# Fitting a minibinder to a RimJ/RimL acetyltransferase

A tryptophan sits one residue from the end of our target, a protein N-acetyltransferase of the RimJ/RimL family. Around it lie loop prolines, an arginine and a glutamate, and facing them is a helical minibinder of 93 residues. All structures and binding outcomes here are computed, and none comes from an experiment.

Target: MPASLPSFVVPQLETEHLLLRGHLPSDLAPFVAMWAEPAFYRFLSPQPLSQEEVWTKMLRHTGLWPLLGYGYWAIEEKSTGAFIGAVGFADWRRIIEPALNGIPEMGWVLAPQVQGRGYATEAARAALSWEAAHLAAPRLVCLIHPENLASRRMAEKNGYQEYARTIYKGQPGLLLERWP

Starting binder: MMTLDEAFEIFARFVRKRKAGRLPTSEEARESKRALRLIKKALVSTPEEAAFLRAIFDAALASEGSRESLERLLEKAKSEKARRLIEALLEEL

Predicted structure:
Amino acid sequence: MPASLPSFVVPQLETEHLLLRGHLPSDLAPFVAMWAEPAFYRFLSPQPLSQEEVWTKMLRHTGLWPLLGYGYWAIEEKSTGAFIGAVGFADWRRIIEPALNGIPEMGWVLAPQVQGRGYATEAARAALSWEAAHLAAPRLVCLIHPENLASRRMAEKNGYQEYARTIYKGQPGLLLERWP
Amino acid sequence: MMTLDEAFEIFARFVRKRKAGRLPTSEEARESKRALRLIKKALVSTPEEAAFLRAIFDAALASEGSRESLERLLEKAKSEKARRLIEALLEEL
Repeated sequence: MPASLPSFVVPQLETEHLLLRGHLPSDLAPFVAMWAEPAFYRFLSPQPLSQEEVWTKMLRHTGLWPLLGYGYWAIEEKSTGAFIGAVGFADWRRIIEPALNGIPEMGWVLAPQVQGRGYATEAARAALSWEAAHLAAPRLVCLIHPENLASRRMAEKNGYQEYARTIYKGQPGLLLERWP
Repeated sequence: MMTLDEAFEIFARFVRKRKAGRLPTSEEARESKRALRLIKKALVSTPEEAAFLRAIFDAALASEGSRESLERLLEKAKSEKARRLIEALLEEL
């Protein structure tokens, strides 16, 4: 009998309406569909992403976990079983001023068709609760395009406050921080 | 009841474990959170003091150059409490 393979498990989080889980290969098709929508990508990329690029993002989300002990979750709507987005913490090693290396950066993305249901806040609250219990980082940051008013409001609702403005890859960026 | 010096020591050890890639236990996370609240309360009354504490945290958690950056901040520190925090961090590095 072969020895069991080393296991790696993204922690699962359950909320009233959502399951936060590790990515599954079956998430690719719906994630590609999201990245084809201008309403989804307009503040994230100058153009839609190819299947290969979306797959690379899923690999990045997953690869954070064994490397850092934190990462991104896929978000599943419990009532439908549908993949609807991602949320989590990363260290992307961005080349940016002020530098962010070593500070977990929170991010969230949701499908346009589920906007306005409170799911972004619900998912963010679950991720932040997990972070407080398992990482207890002294600060958290996020980077948001200044014109992305919905994401700014969501960040502020979750205790983030602006501390800097920057340019990242030629685009204006707002840096917000959260202290415990 | 945690003293400020105990909070500095708890936080400094937490930072060292974080830089080594070790996740805290639930109790360690709660203890570090309590320490951070005391540190913030003790060290920050003005926006300038908040910015300095941010600089201390960023230097301590940086992947490279933490000791050098903390030593520069130690020279700039304007309060004894800020100096003691930086010294606790340097001792753990």

Each trial mutates the binder and is judged against the best design so far.

## Helix 3 and the charged patch

What happens with R54Q? The binder's R54, on helix 3, forms a salt bridge with the target's E177 and rests against Y163 and the like-charged R139. Predicted binding is weaker, and the variant has no reliable docked position. Losing the bridge probably costs more than easing the repulsion saves.

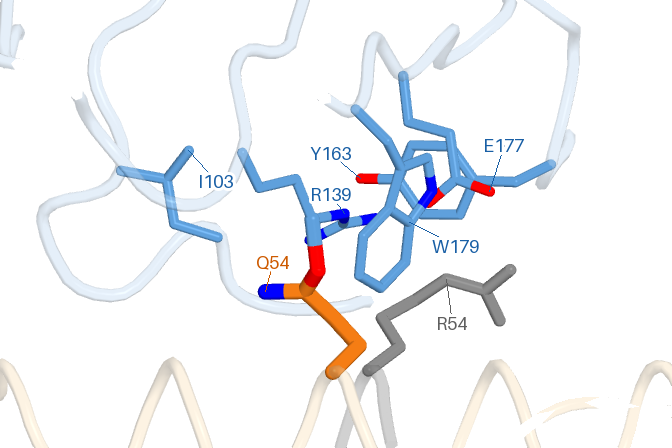
R54Q, with the old side chain gray, the new one orange, and target residues including R139, Y163 and E177 blue. In every panel, a dashed line is a polar contact in that particular model; the discussion ignores those that don't recur across predictions.

How about R54S, which puts a small hydroxyl in place of that same bridging arginine? It too underperforms in silico, with no dependable binding mode. Serine is presumably too short to replace either the bridge or the packing.

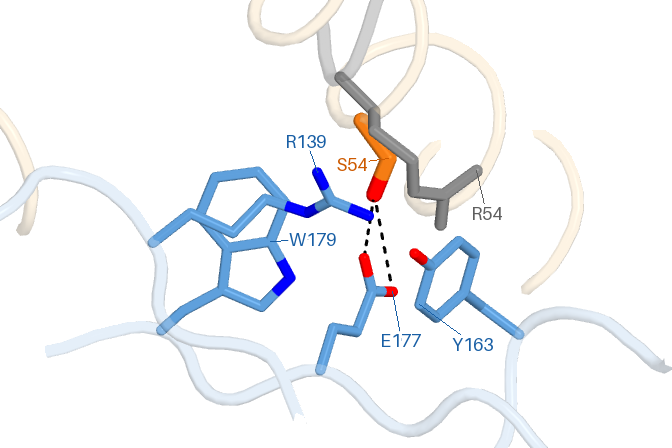
R54S near the target's R139, Y163 and E177.

What does A50Y+F57Y+D58M do to helix 3? The binder's A50 grazes the target's W179, F57 lies against P138, R139 and W179, and D58 pairs with R139. The combination is predicted to be deleterious, and its placement is uncertain. The lost charge or the added bulk could be responsible.

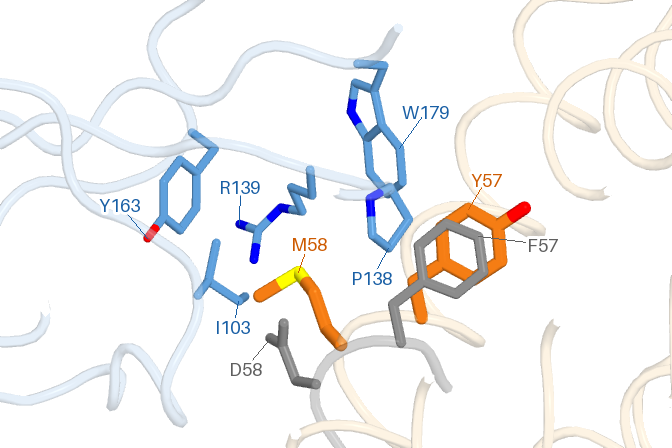
F57Y+D58M beside the target's P138, R139 and W179.

And P24Y+L36T+R54I? Besides R54, this replaces the binder's loop residue P24, which touches the target's H134 and L135, and helix 2's L36, which touches P138 and P180. Predicted binding is reduced, and no clear arrangement emerges. Losing R54 may suffice to explain this, so we cannot judge the other two mutations.

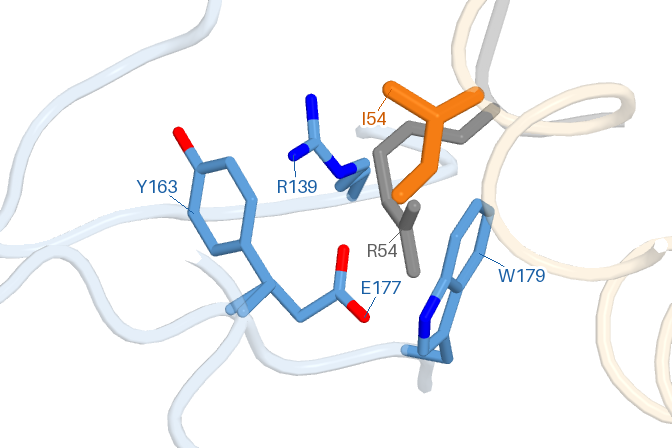
R54I facing the target's R139, Y163 and E177.

## Around the target's P138 loop

Can isoleucine stand in for a ring, as in F11I? The binder's F11 reaches from helix 1 to the target's P138. The variant is predicted to bind worse and cannot be placed with confidence. Aromatic faces stack well on proline, so hydrophobicity alone may not be enough here.

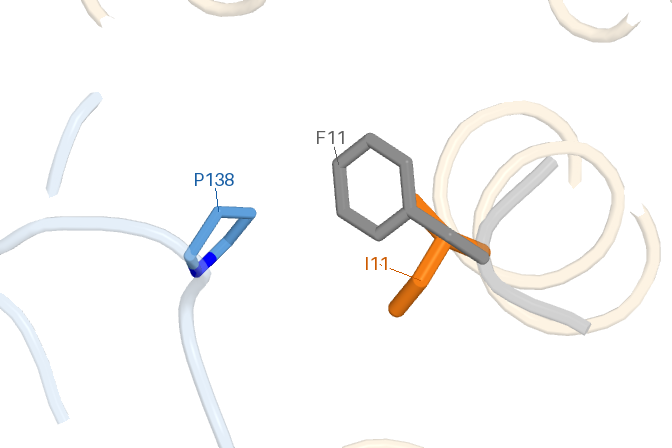
F11I next to the target's P138.

What if L36K brings a charge to the binder leucine that meets the target's P138 and P180? Predicted binding is weaker, with the geometry unresolved. Proline rings offer no countercharge, so lysine probably gives up water for little return.

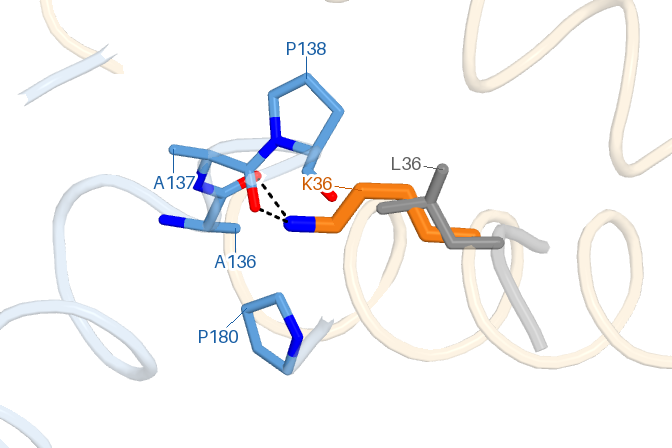
L36K by the target's A137, P138 and P180.

How does F14L+S32E+K40D fare? Helix 1's F14 contacts the target's A136, while on helix 2, S32 skims A136 and K40 leans on W179. The trio underperforms in silico and yields no trustworthy complex. A lost ring, a shortened side chain and new acids beside nonpolar residues are all plausible causes.

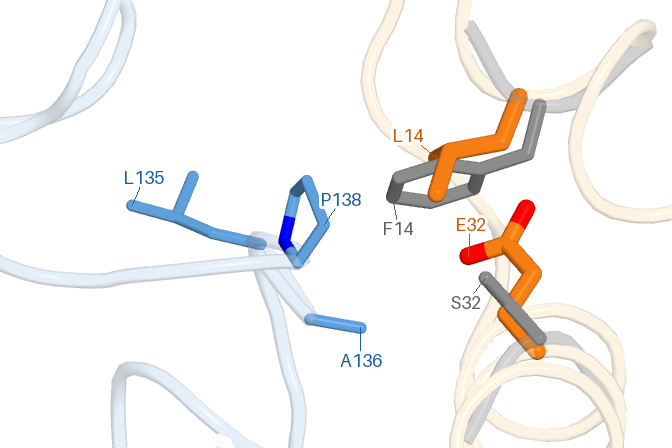
F14L+S32E overlaid on the earlier design's pose, with the target's L135, A136 and P138.

What would you expect from A29L? This helix 2 alanine only brushes the target's A132, A133 and A136. The mutation is predicted to be deleterious, and the docking is uncertain. Light contact need not mean spare room, and leucine may crowd the surface.

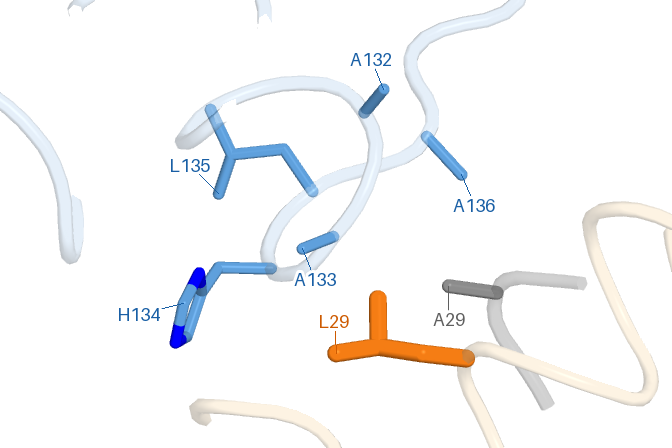
A29L opposite the target's A132, A133 and A136.

And L61K, at the helix 3 leucine that touches the target's P138? Predicted binding is reduced, without a settled orientation, so the starting binder remains the best design so far. As at position 36, a charge probably suits the proline's surroundings poorly.

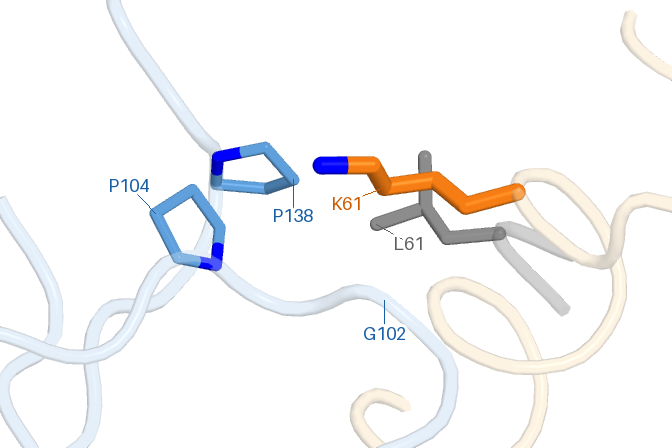
L61K near the target's G102, P104 and P138.

What does L36F make of the leucine's place against the target's P138 and P180? Predicted binding is far stronger, and the mutation is carried forward. F36 keeps both prolines and adds the target's A137, suggesting that a flat ring covers this surface more fully. Elsewhere, the binder's F14 reaches P138, its K33 hydrogen-bonds to the A137 backbone, and its D58 hydrogen-bonds to N101.

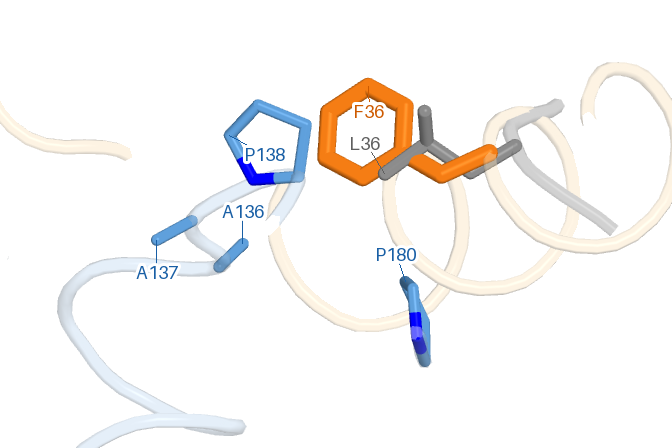
L36F with the target's A137, P138 and P180.

## Helix 3 and the loop beyond it

With F36 in place, how does R54Q fare? The binder's arginine still bridges to the target's E177, and it lies against R139, Y163 and W179. This variant is predicted to bind far worse, with no convincing fit. Better packing on helix 2 apparently cannot replace the arginine.

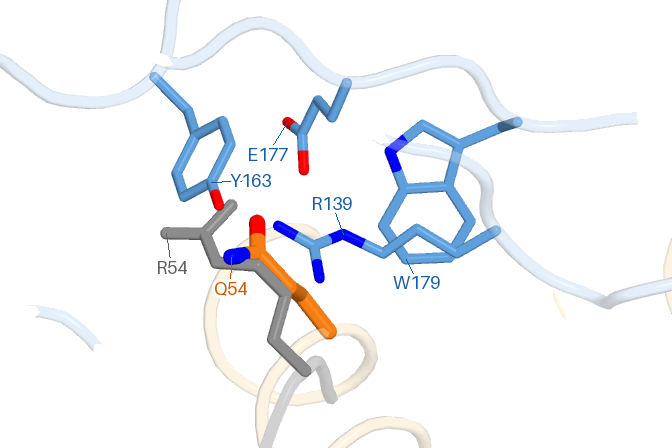
R54Q among the target's R139, Y163, E177 and W179.

What about S63P, at a binder loop serine with no lasting target contact? It is predicted to be highly beneficial and joins L36F in the best design so far. P63 nestles against the target's R93, N101 and G102, probably supplying nonpolar surface while stiffening its own loop. The binder's L23 and D58 gain contacts with L135 and I103 respectively, although its K33 lets go of E131, A137 and P180.

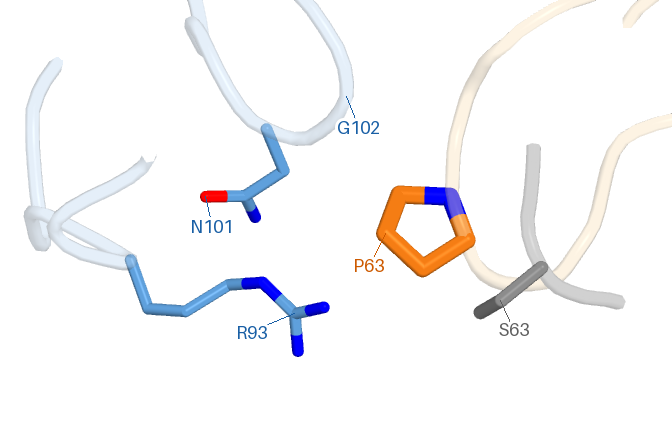
S63P beside the target's R93, N101 and G102.

Where does K40F+D58M+P63D take us? The binder's K40 rests on the target's W179, D58 pairs with R139 and touches I103, and P63 holds the loop contacts just described. Predicted binding is greatly reduced. F40 still meets W179, M58 touches the target's A99, and D63 forms a salt bridge with the target's R93. These seem a poor exchange for the R139 bridge and the proline's packing, though no single mutation can be blamed.

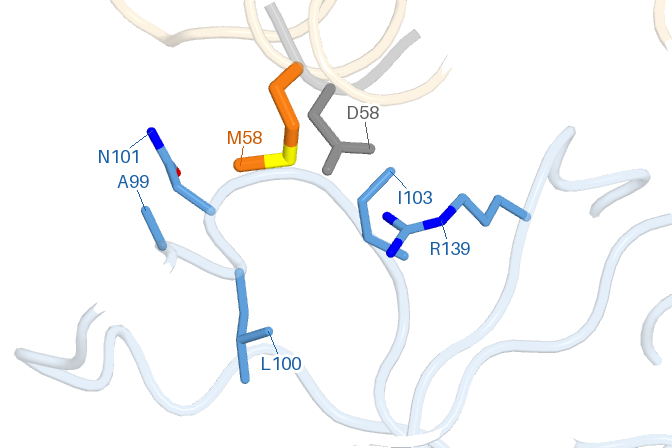
D58M near the target's A99, I103 and R139.

## The surface around the target's L135

What follows from F14Y+F57V+L61M? All three original binder residues touch the target's P138, with F14 also on A136 and F57 on R139 and W179. The variant outperforms the best design so far in silico, and all three mutations are kept.

Y14 adds hydrogen bonds to the backbone of the target's L135 and A136, V57 retains the phenylalanine's partners, and M61 adds I103. The binder's R18 now engages the target's L68 and L135, while its L23 leaves L135 and its A29 leaves A133. The new hydrogen bonds may help, but this trial cannot divide the credit.

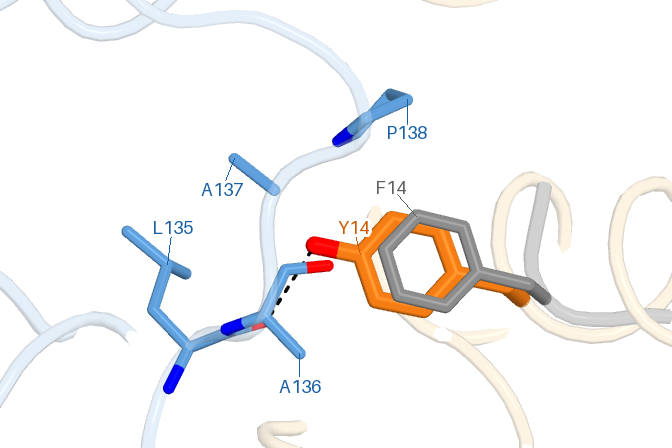
F14Y alongside the target's L135, A136 and P138.

What if R18E reverses a charge on helix 1? R18 hydrogen-bonds to the backbone of the target's L68 and lies against L135. Predicted binding is much weaker. E18 finds no stable partner, and the binder's distant D58 and P63 also lose contacts. Glutamate cannot donate arginine's hydrogen bond, and its loss may let the binder shift.

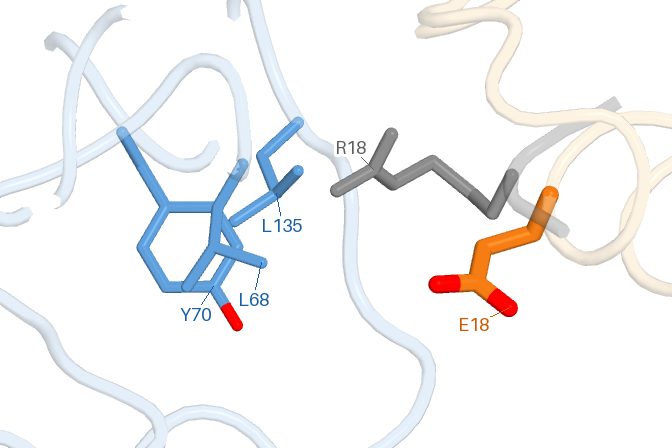
R18E by the target's L68, Y70 and L135.

How about P24A+F36W+R54W? The binder's P24 touches the target's H134 and L135, F36 covers A137, P138 and P180, and R54 bridges to E177. The variant underperforms badly in silico, leaving its contacts undetermined. That fits every earlier loss of R54, so whether position 36 tolerates tryptophan remains open.

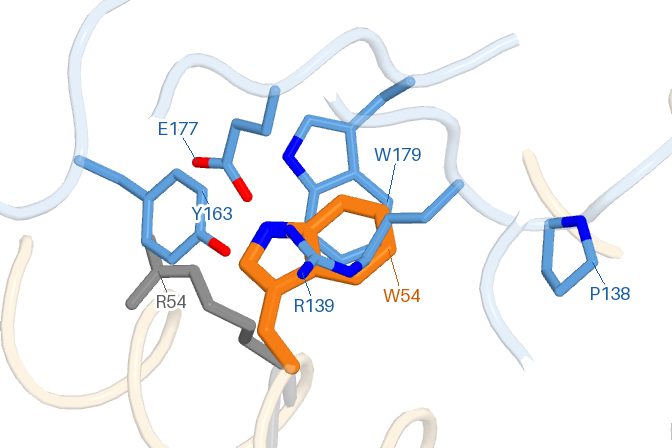
R54W superimposed on the earlier design's pose, with the target's R139, Y163, E177 and W179.

And L23K, at a binder loop leucine now resting on the target's G69? It is predicted to bind far worse. K23 makes no persistent contact, the binder's R18 loses both partners, and its Y14 slips off P138, although its F36 gains W179. The leucine may help seat this whole edge of the interface.

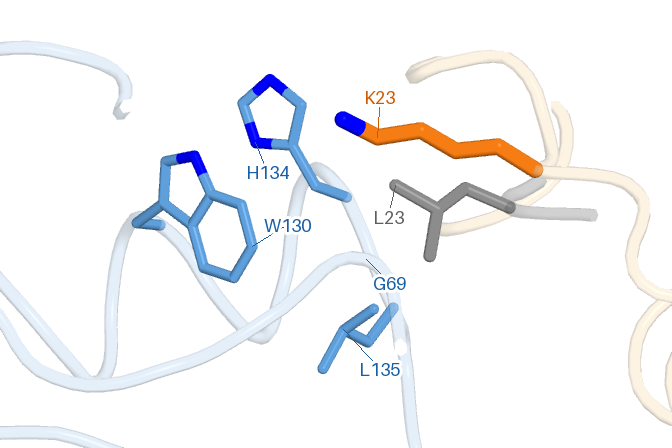
L23K near the target's G69, H134 and L135.

## The whole interface

The best design overall carries F14Y+L36F+F57V+L61M+S63P. It is predicted to bind far better than the start, with a confidently modelled interface.

Its sequence: MMTLDEAFEIFARYVRKRKAGRLPTSEEARESKRAFRLIKKALVSTPEEAAFLRAIVDAAMAPEGSRESLERLLEKAKSEKARRLIEALLEEL

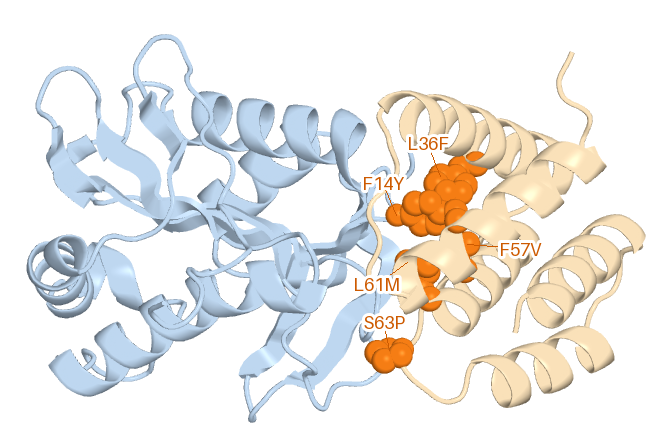
The final complex, with the target pale blue, the binder pale orange, and side chains that differ from the start as orange spheres.

So what does this target want? The predictions favor a nonpolar cover for its P138, with aromatic rings at binder positions 11 and 36. The binder's Y14, V57 and M61 complete that cover, though they are supported only as a group. Nearby, the binder's K40 and L53 lie against the target's W179.

Around this center, the predictions favor arginine at 54 for the target's E177, arginine at 18 for its L68 backbone, leucine at 23 against its G69, and proline at 63 against its R93, N101 and G102. Aspartate at 58 complements the target's R139, although no trial changes it alone. They disfavor replacing either arginine, enlarging the binder's A29 to leucine, and putting lysine at the nonpolar positions 23, 36 and 61.